User: How does this 74-residue minibinder sit on its target, the Making large colonies protein from Enterobacteriaceae?

Target: MVADSQPGHIDQIKQTNAGAVYRLIDQLGPVSRIDLSRFAQLAPASITKIVREMLEAHLVQETEIQDPGSRGRPAVGLMVETEAWHYLSVRISRGEIHLALRDLSSKLVVEEQLELALQHEQPFLSRVVEHIDRFLFAIKRSWNA

Starting binder: DDDFIDVEKLIKMLVKLIKKEMKEQAKEYEENGKPPINFYLIIEVDVDDGGKPKRARRVFLISSKGIMIELDEE

Computed backbone of the complex, before any changes:
């Protein structure tokens, strides 16, 4: 496939494929790159690039698979990384923003709620950004503890 | 001129802000020899835009190293 589209279009295609590949690894892991290429219907070069980026980001990890048909040499499978995951929830509704950080067991780590609806002196978007920036700073302190 | 909420623009700005902060935190973690922290980022917007409700839910995987992958949500 020739990448003669605009760069933003190419990036969007890669992100969609990455999501599909990640879900396959989550569902089928440990799973080989060859099997991923088959299941995702993506070229092997695409799988190689997507997997490399996920490995570098610690979203997935490599493990050994024993496959008698591989002449006794260990095969490499992929599975999702399960450590250091958190859920960051940002909910924006009428007049408020709710921010929450939860760990893998859905236990609340940090939560903040702010009323946003009635201040005409400052733009809504600026208030949201300011509040999220403060919340992320608080998360940073929690992680360094 | 426009005083309605552009949900798509809001979500893009939120993701950009969070991604930037995650990259900054990853640098500090790397300097301290600690593994990065990854997020399942869930953004939900439920607002009223001129009498028309706007609802969106977007889910992303965001690495503390700044890699982002959008997961499809119907």
């Amino acid at each position: 496939m020739v990448a003669d589209s605009q760069p933003g279009h190419i990036d969007q295609i890669k992100q969609t494929n990455a999501g599909a590949v990640y879900r396959l690894i989550d569902q089928l892991g440990p799973v080989s790159r060859i099997d991923l290429s088959r299941f995702a219907q993506l070229a092997p070069a695409s799988i190689t690039k997507i997997v490399r980026e996920m490995l570098e980001a610690h979203l997935v990890q490599e493990t050994e698979i024993q496959d008698p048909g591989s002449r006794g040499r260990p095969a490499v499978g992929l599975m999702v990384e399960t450590e250091a995951w958190h859920y960051l929830s940002v909910r924006i509704s009428r007049g408020e923003i709710h921010l929450a950080l939860r760990d893998l067991s859905s236990k609340l780590v940090v939560e903040e709620q702010l009323e946003l609806a009635l201040q005409h002196e400052q733009p809504f978007l600026s208030r949201v950004v300011e509040h999220i920036d403060r919340f992320l700073f608080a998360i940073k302190r929690s992680w360094n503890a | 001129d426009d005083d309605f909420i552009d949900v798509e623009k809001l979500i893009k700005m939120l993701v950009k802000l969070i991604k930037k902060e995650m990259k900054e935190q990853a640098k500090e973690y790397e300097e301290n020899g600690k593994p990065p922290i990854n997020f399942y980022l869930i953004i939900e917007v439920d607002v009223d835009d001129g009498g028309k409700p706007k609802r969106a839910r977007r889910v992303f995987l965001i690495s503390s190293k700044g890699i982002m992958i959008e997961l499809d949500e119907e």

Model: Its first strand pairs with the target's strand from His86 to Ile92. Its helix lies along target Leu125, Ile132, Leu136 and Trp143, and its other strands cover target Tyr22, Ala57 and Leu59. All structures and outcomes here are computed, and none has been checked experimentally. Each mutant is compared with the reference, the best design so far.

User: Should the binder mutant with E28Y and I69V bind worse?

Model: No, it is predicted to bind about the same, so the reference stays. Position 28 trades a salt bridge with target Lys140 for packing against Asn144. The smaller Val69 touches target Gly19 instead of Ala18, Met54 and Leu59.

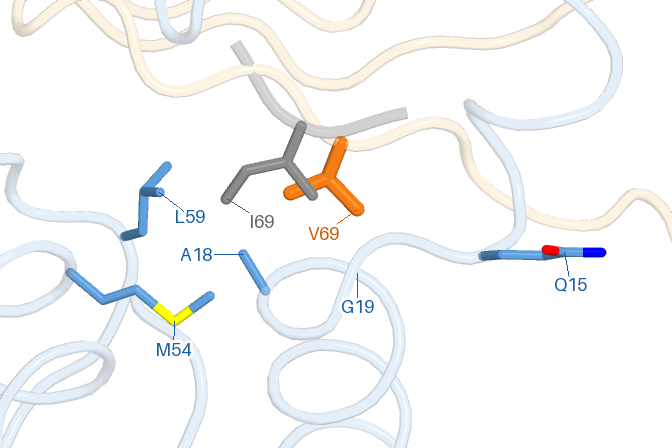
I69V near target Ala18, Gly19, Met54 and Leu59, with the old side chain gray, the new one orange and target residues blue. In every panel, a dashed line is a polar contact in that particular model; the discussion ignores those that don't recur across predictions.

User: Which way does binding move with E44M and D72Y?

Model: Downward, in the prediction. Met44 keeps the strand pairing but loses contact with target Arg91, which probably prefers an acidic neighbor. Tyr72 loses a backbone hydrogen bond to target Arg23. Either could be responsible.

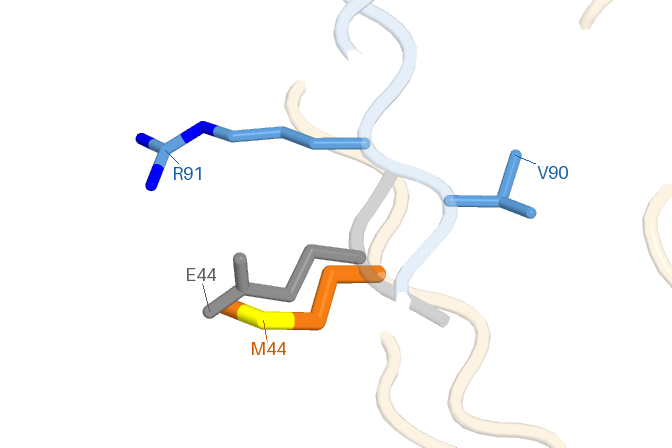
E44M beside target Val90 and Arg91.

User: What is the expected effect of M22F and Y29R?

Model: Essentially none. Both helix positions stay with target Trp143: Phe22 packs against it as methionine did, while Arg29 replaces packing with a hydrogen bond to its backbone.

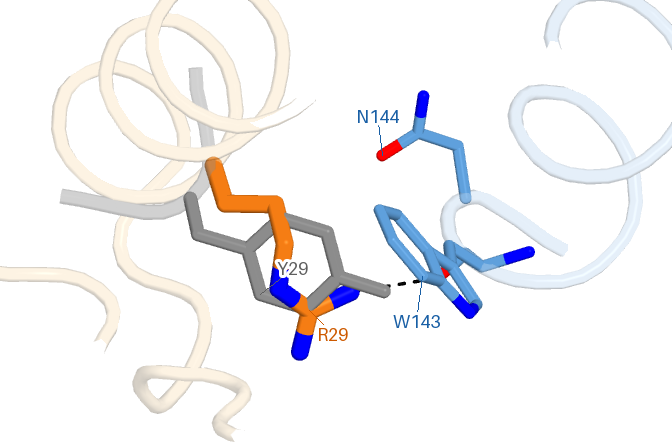
Y29R beside target Trp143 and Asn144.

User: Is the mutant with L41R and L61I going to bind worse?

Model: Yes, worse in the model, and the binder shifts. Position 41 leaves target Leu88 for Tyr87, plausibly because a charge suits that nonpolar spot poorly. Ile61 touches target Leu59 instead of Tyr22 and Trp85.

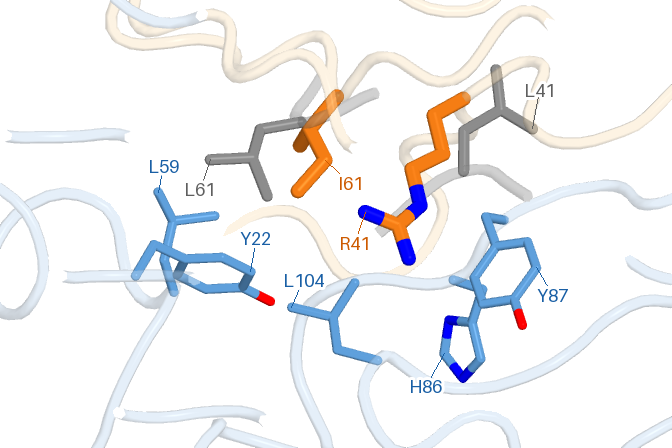
L41R and L61I near target Tyr22, Leu59 and Tyr87, with the old binder laid onto the new pose.

User: Do Y40K and E70L make a tighter or looser binder?

Model: Tighter, by prediction, and this becomes the reference. Lys40 keeps the strand pairing and contact with target Tyr87, though not Trp85. Leu70 packs against target Gln15, where glutamate only grazed Gly19. Binder residues 68 and 71 also gain backbone hydrogen bonds, so the third strand may sit better.

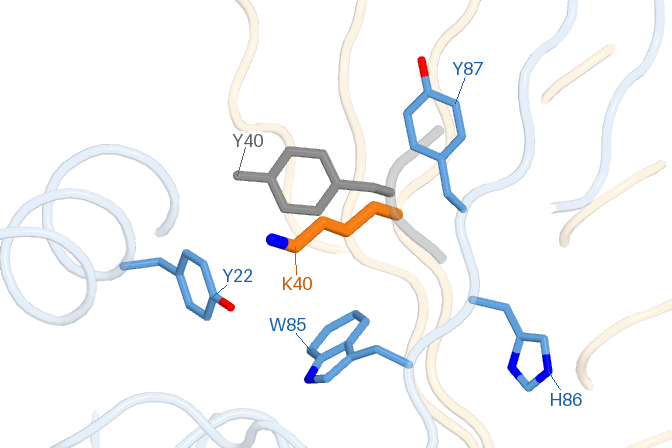
Y40K near target Tyr22, Trp85 and Tyr87.

User: Should N38K with E44D weaken binding?

Model: No, predicted binding is about equal, so neither is kept. The longer Lys38 adds a salt bridge with target Glu81 and a hydrogen bond to the Glu83 backbone. The shorter Asp44 loses packing on target Arg91. A gain and a loss may cancel.

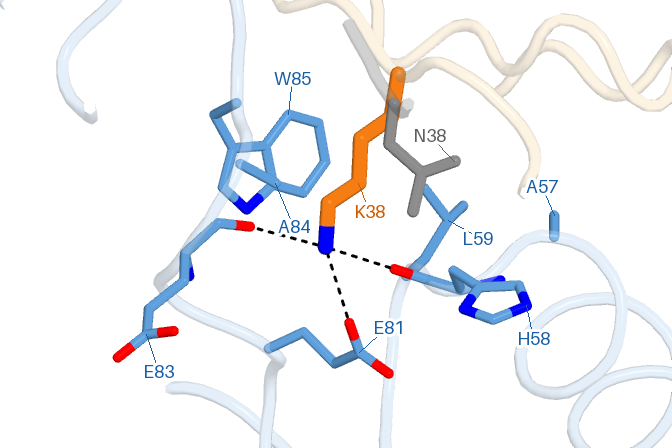
N38K among target His58, Glu81, Glu83 and Trp85.

User: Where does binding go with M22L and D48L?

Model: It stays flat in the model. Position 22 gives up target Trp143 and only brushes Leu136. Position 48 hardly reaches target Arg94 with either side chain.

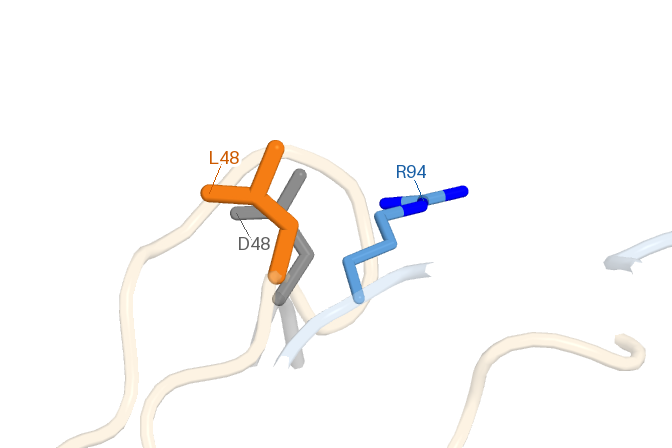
D48L near target Arg94, with the old binder laid onto the new pose.

User: What should I expect from Y29F and I69Y?

Model: No real change in predicted binding. Phe29 still packs against target Trp143, suggesting the hydroxyl is dispensable. Tyr69 keeps isoleucine's contacts and adds a hydrogen bond to target Glu53, but binder Ile67 loses target Ala57.

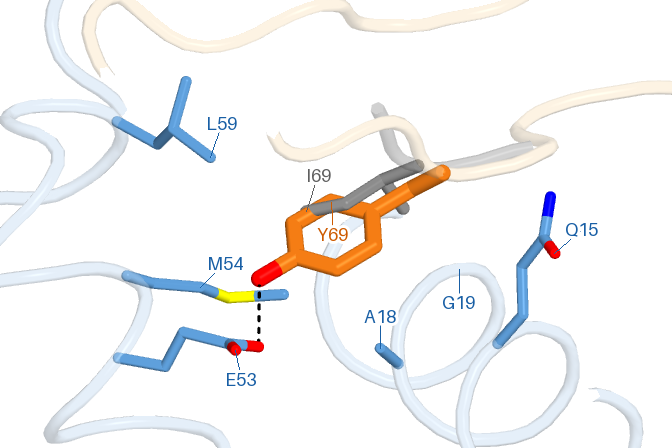
I69Y among target Ala18, Glu53, Met54 and Leu59.

User: Will D48E with L61Y bind worse?

Model: Yes, the prediction is worse. Glu48 has no lasting contact, where aspartate had little. Tyr61 meets target Tyr22 and Trp85 just as leucine did. The ring may be too bulky, though the contacts do not establish that.

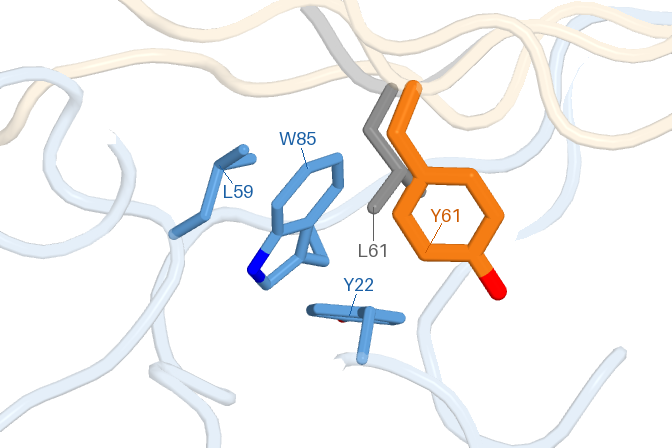
L61Y near target Tyr22, Leu59 and Trp85.

User: Tighter or looser with I37W and D46M?

Model: Much looser, as modelled. Trp37 still touches target Trp143, and Met46 keeps its backbone bond to target Ile92. Elsewhere, binder Glu28 loses its salt bridge with target Lys140, Glu44 loses target Arg91, and Val47 loses target Ser93. The blame cannot be assigned to one substitution.

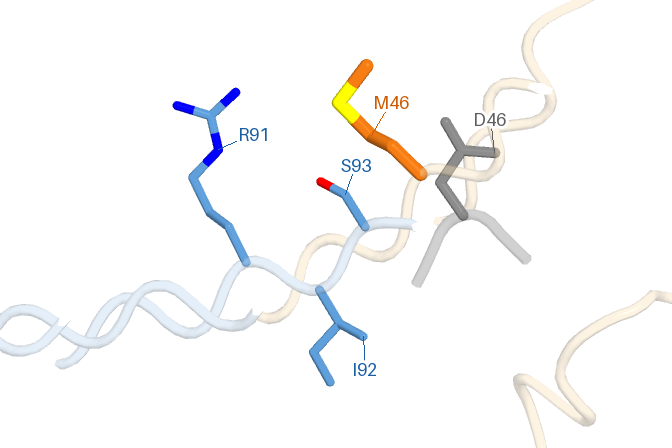
D46M beside target Arg91, Ile92 and Ser93.

User: Should N38K with M68V bind worse?

Model: No, it is predicted to bind better and becomes the reference. Compared with asparagine, Lys38 adds a hydrogen bond to the target's Glu83 backbone and packing on His58 and Ala84. Val68 loses a backbone bond to target Gln15. This time binder Glu44 is intact, which may explain the difference from the earlier N38K mutant, but M68V could also contribute.

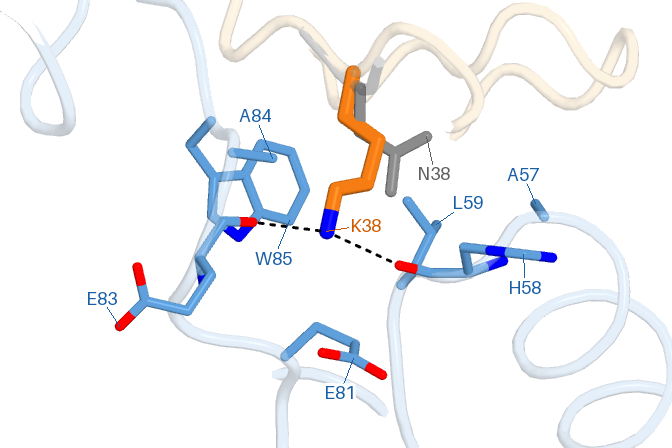
N38K among target His58, Glu83, Ala84 and Trp85.

User: Which direction do L17A and L61F take binding?

Model: Steeply downward, the model says. Leu17 packed against target Val129 and Ile132, whereas alanine scarcely reaches Val129, probably leaving a hydrophobic gap. Phe61 keeps target Tyr22 and Leu59 but loses Trp85.

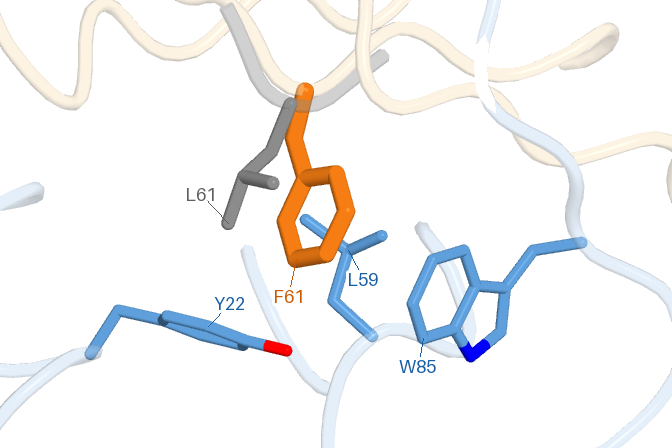
L61F near target Tyr22, Leu59 and Trp85.

User: What effect is expected from K23I and I67L?

Model: Stronger predicted binding, making this the reference. Leu67 keeps target Glu53 and Ala57 and exchanges Leu59 for Met54, perhaps fitting that helix better. Binder position 23 has no stable target contact before or after, so any contribution is likely indirect.

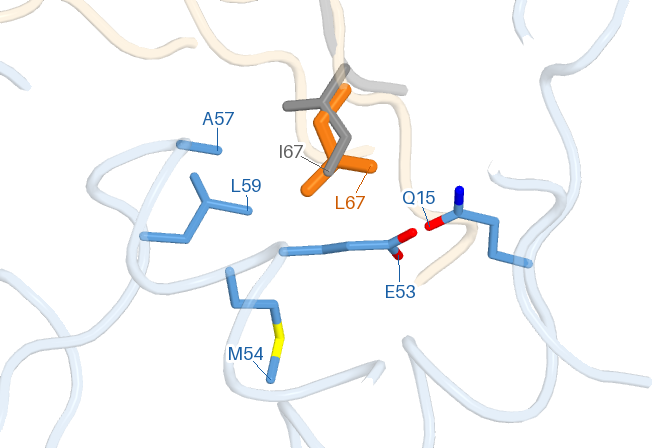
I67L among target Glu53, Met54, Ala57 and Leu59.

User: Are M22L and L41M going to make binding worse?

Model: No, better by prediction, and both carry forward. Leu22 packs against target Leu136, where methionine only skimmed Leu88. Met41 retains nonpolar contact with target Leu88. M22L made no difference alongside D48L earlier, so any benefit may depend on its surroundings.

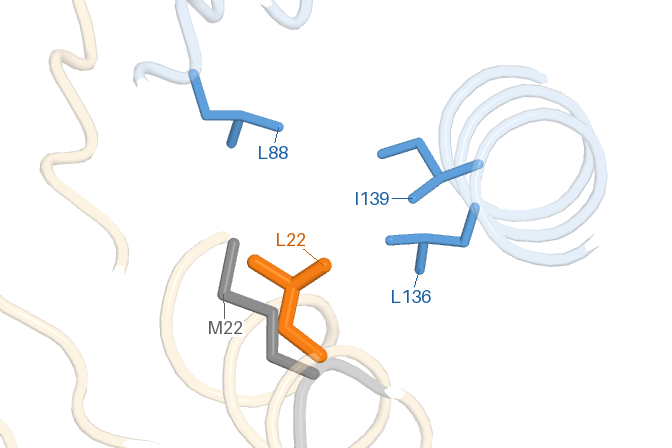
M22L near target Leu88, Leu136 and Ile139.

User: Is the mutant with L22M and K40Y tighter or looser?

Model: Looser in the prediction. Both restore starting residues. Met22 loses target Leu136, while Tyr40 keeps lysine's contacts and adds a hydrogen bond to target Tyr22. The result supports the Leu22 and Lys40 pair without separating them.

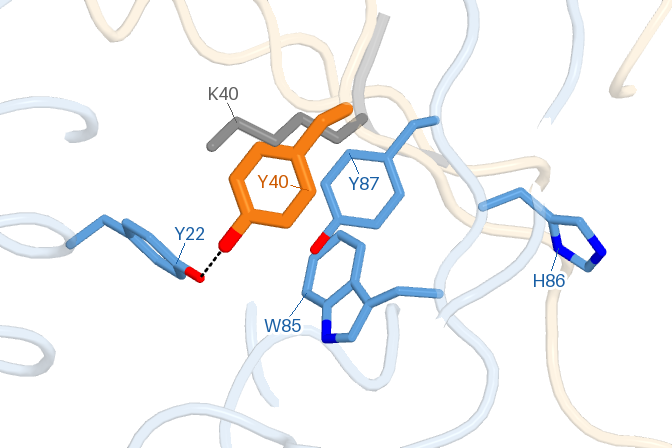
K40Y near target Tyr22, Trp85 and Tyr87.

User: Should I42S with K65Y bind worse?

Model: Yes, far worse in the model. Ser42 keeps the backbone bonds to target Leu88 and Val90, and Tyr65 touches target Ala57 and His58 as lysine did. Those contacts do not explain the drop. Serine favors strands less than isoleucine and may destabilize the binder's edge.

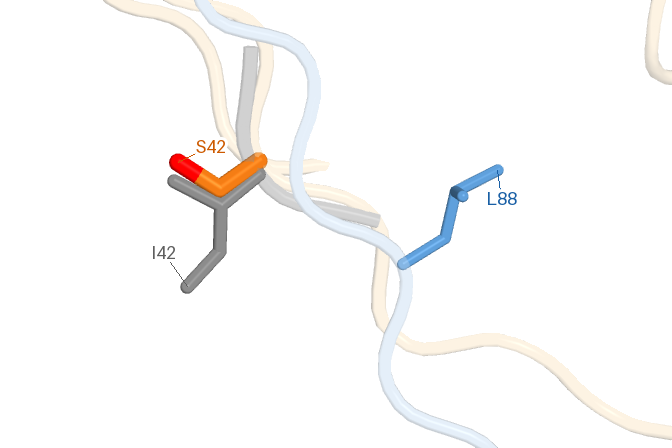
I42S beside target Leu88.

User: Which design comes out best?

Model: The one carrying M22L, K23I, N38K, Y40K, L41M, I67L, M68V and E70L. It is predicted to bind far better than the start, with a confidently modelled interface.

Final binder: DDDFIDVEKLIKMLVKLIKKELIEQAKEYEENGKPPIKFKMIIEVDVDDGGKPKRARRVFLISSKGLVILLDEE

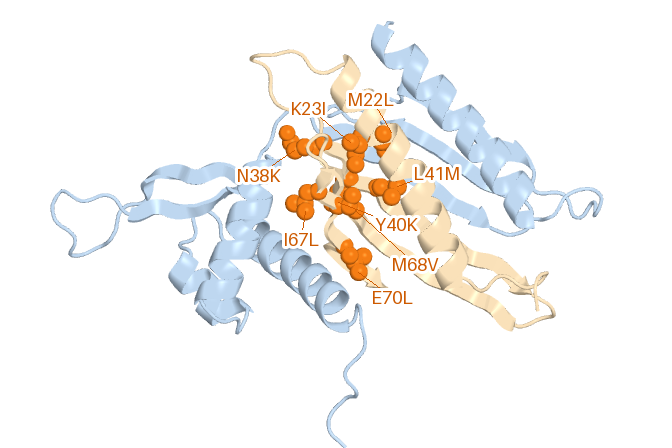
The final complex, with the target pale blue, the binder pale orange and side chains that differ from the start as orange spheres.

User: What does this target want from a binder?

Model: The predictions favor an edge strand, binder positions 38 to 46, paired with target Ala84 through Arg94. Along it they favor lysines at 38 and 40, a nonpolar residue at 41 against target Leu88, isoleucine at 42, and acids at 44 and 46 beside target Arg91.

On the binder's helix, they favor leucines at 10, 14, 17 and 22 against target Ile92, Val129, Ile132 and Leu136, with Gln25, Tyr29 and nearby Ile37 around target Trp143. Binder Leu61, Leu67 and Ile69 cover the patch around target Tyr22, Met54 and Leu59.

Binder positions 28, 29 and 69 appear tolerant. The predictions argue against shrinking 17, charging 41, putting serine at 42, removing the acids at 44 or 46, or replacing Leu61. Bulky rings at 37 and 65 are also suspect. Each warning comes from paired substitutions, so individual blame remains an inference.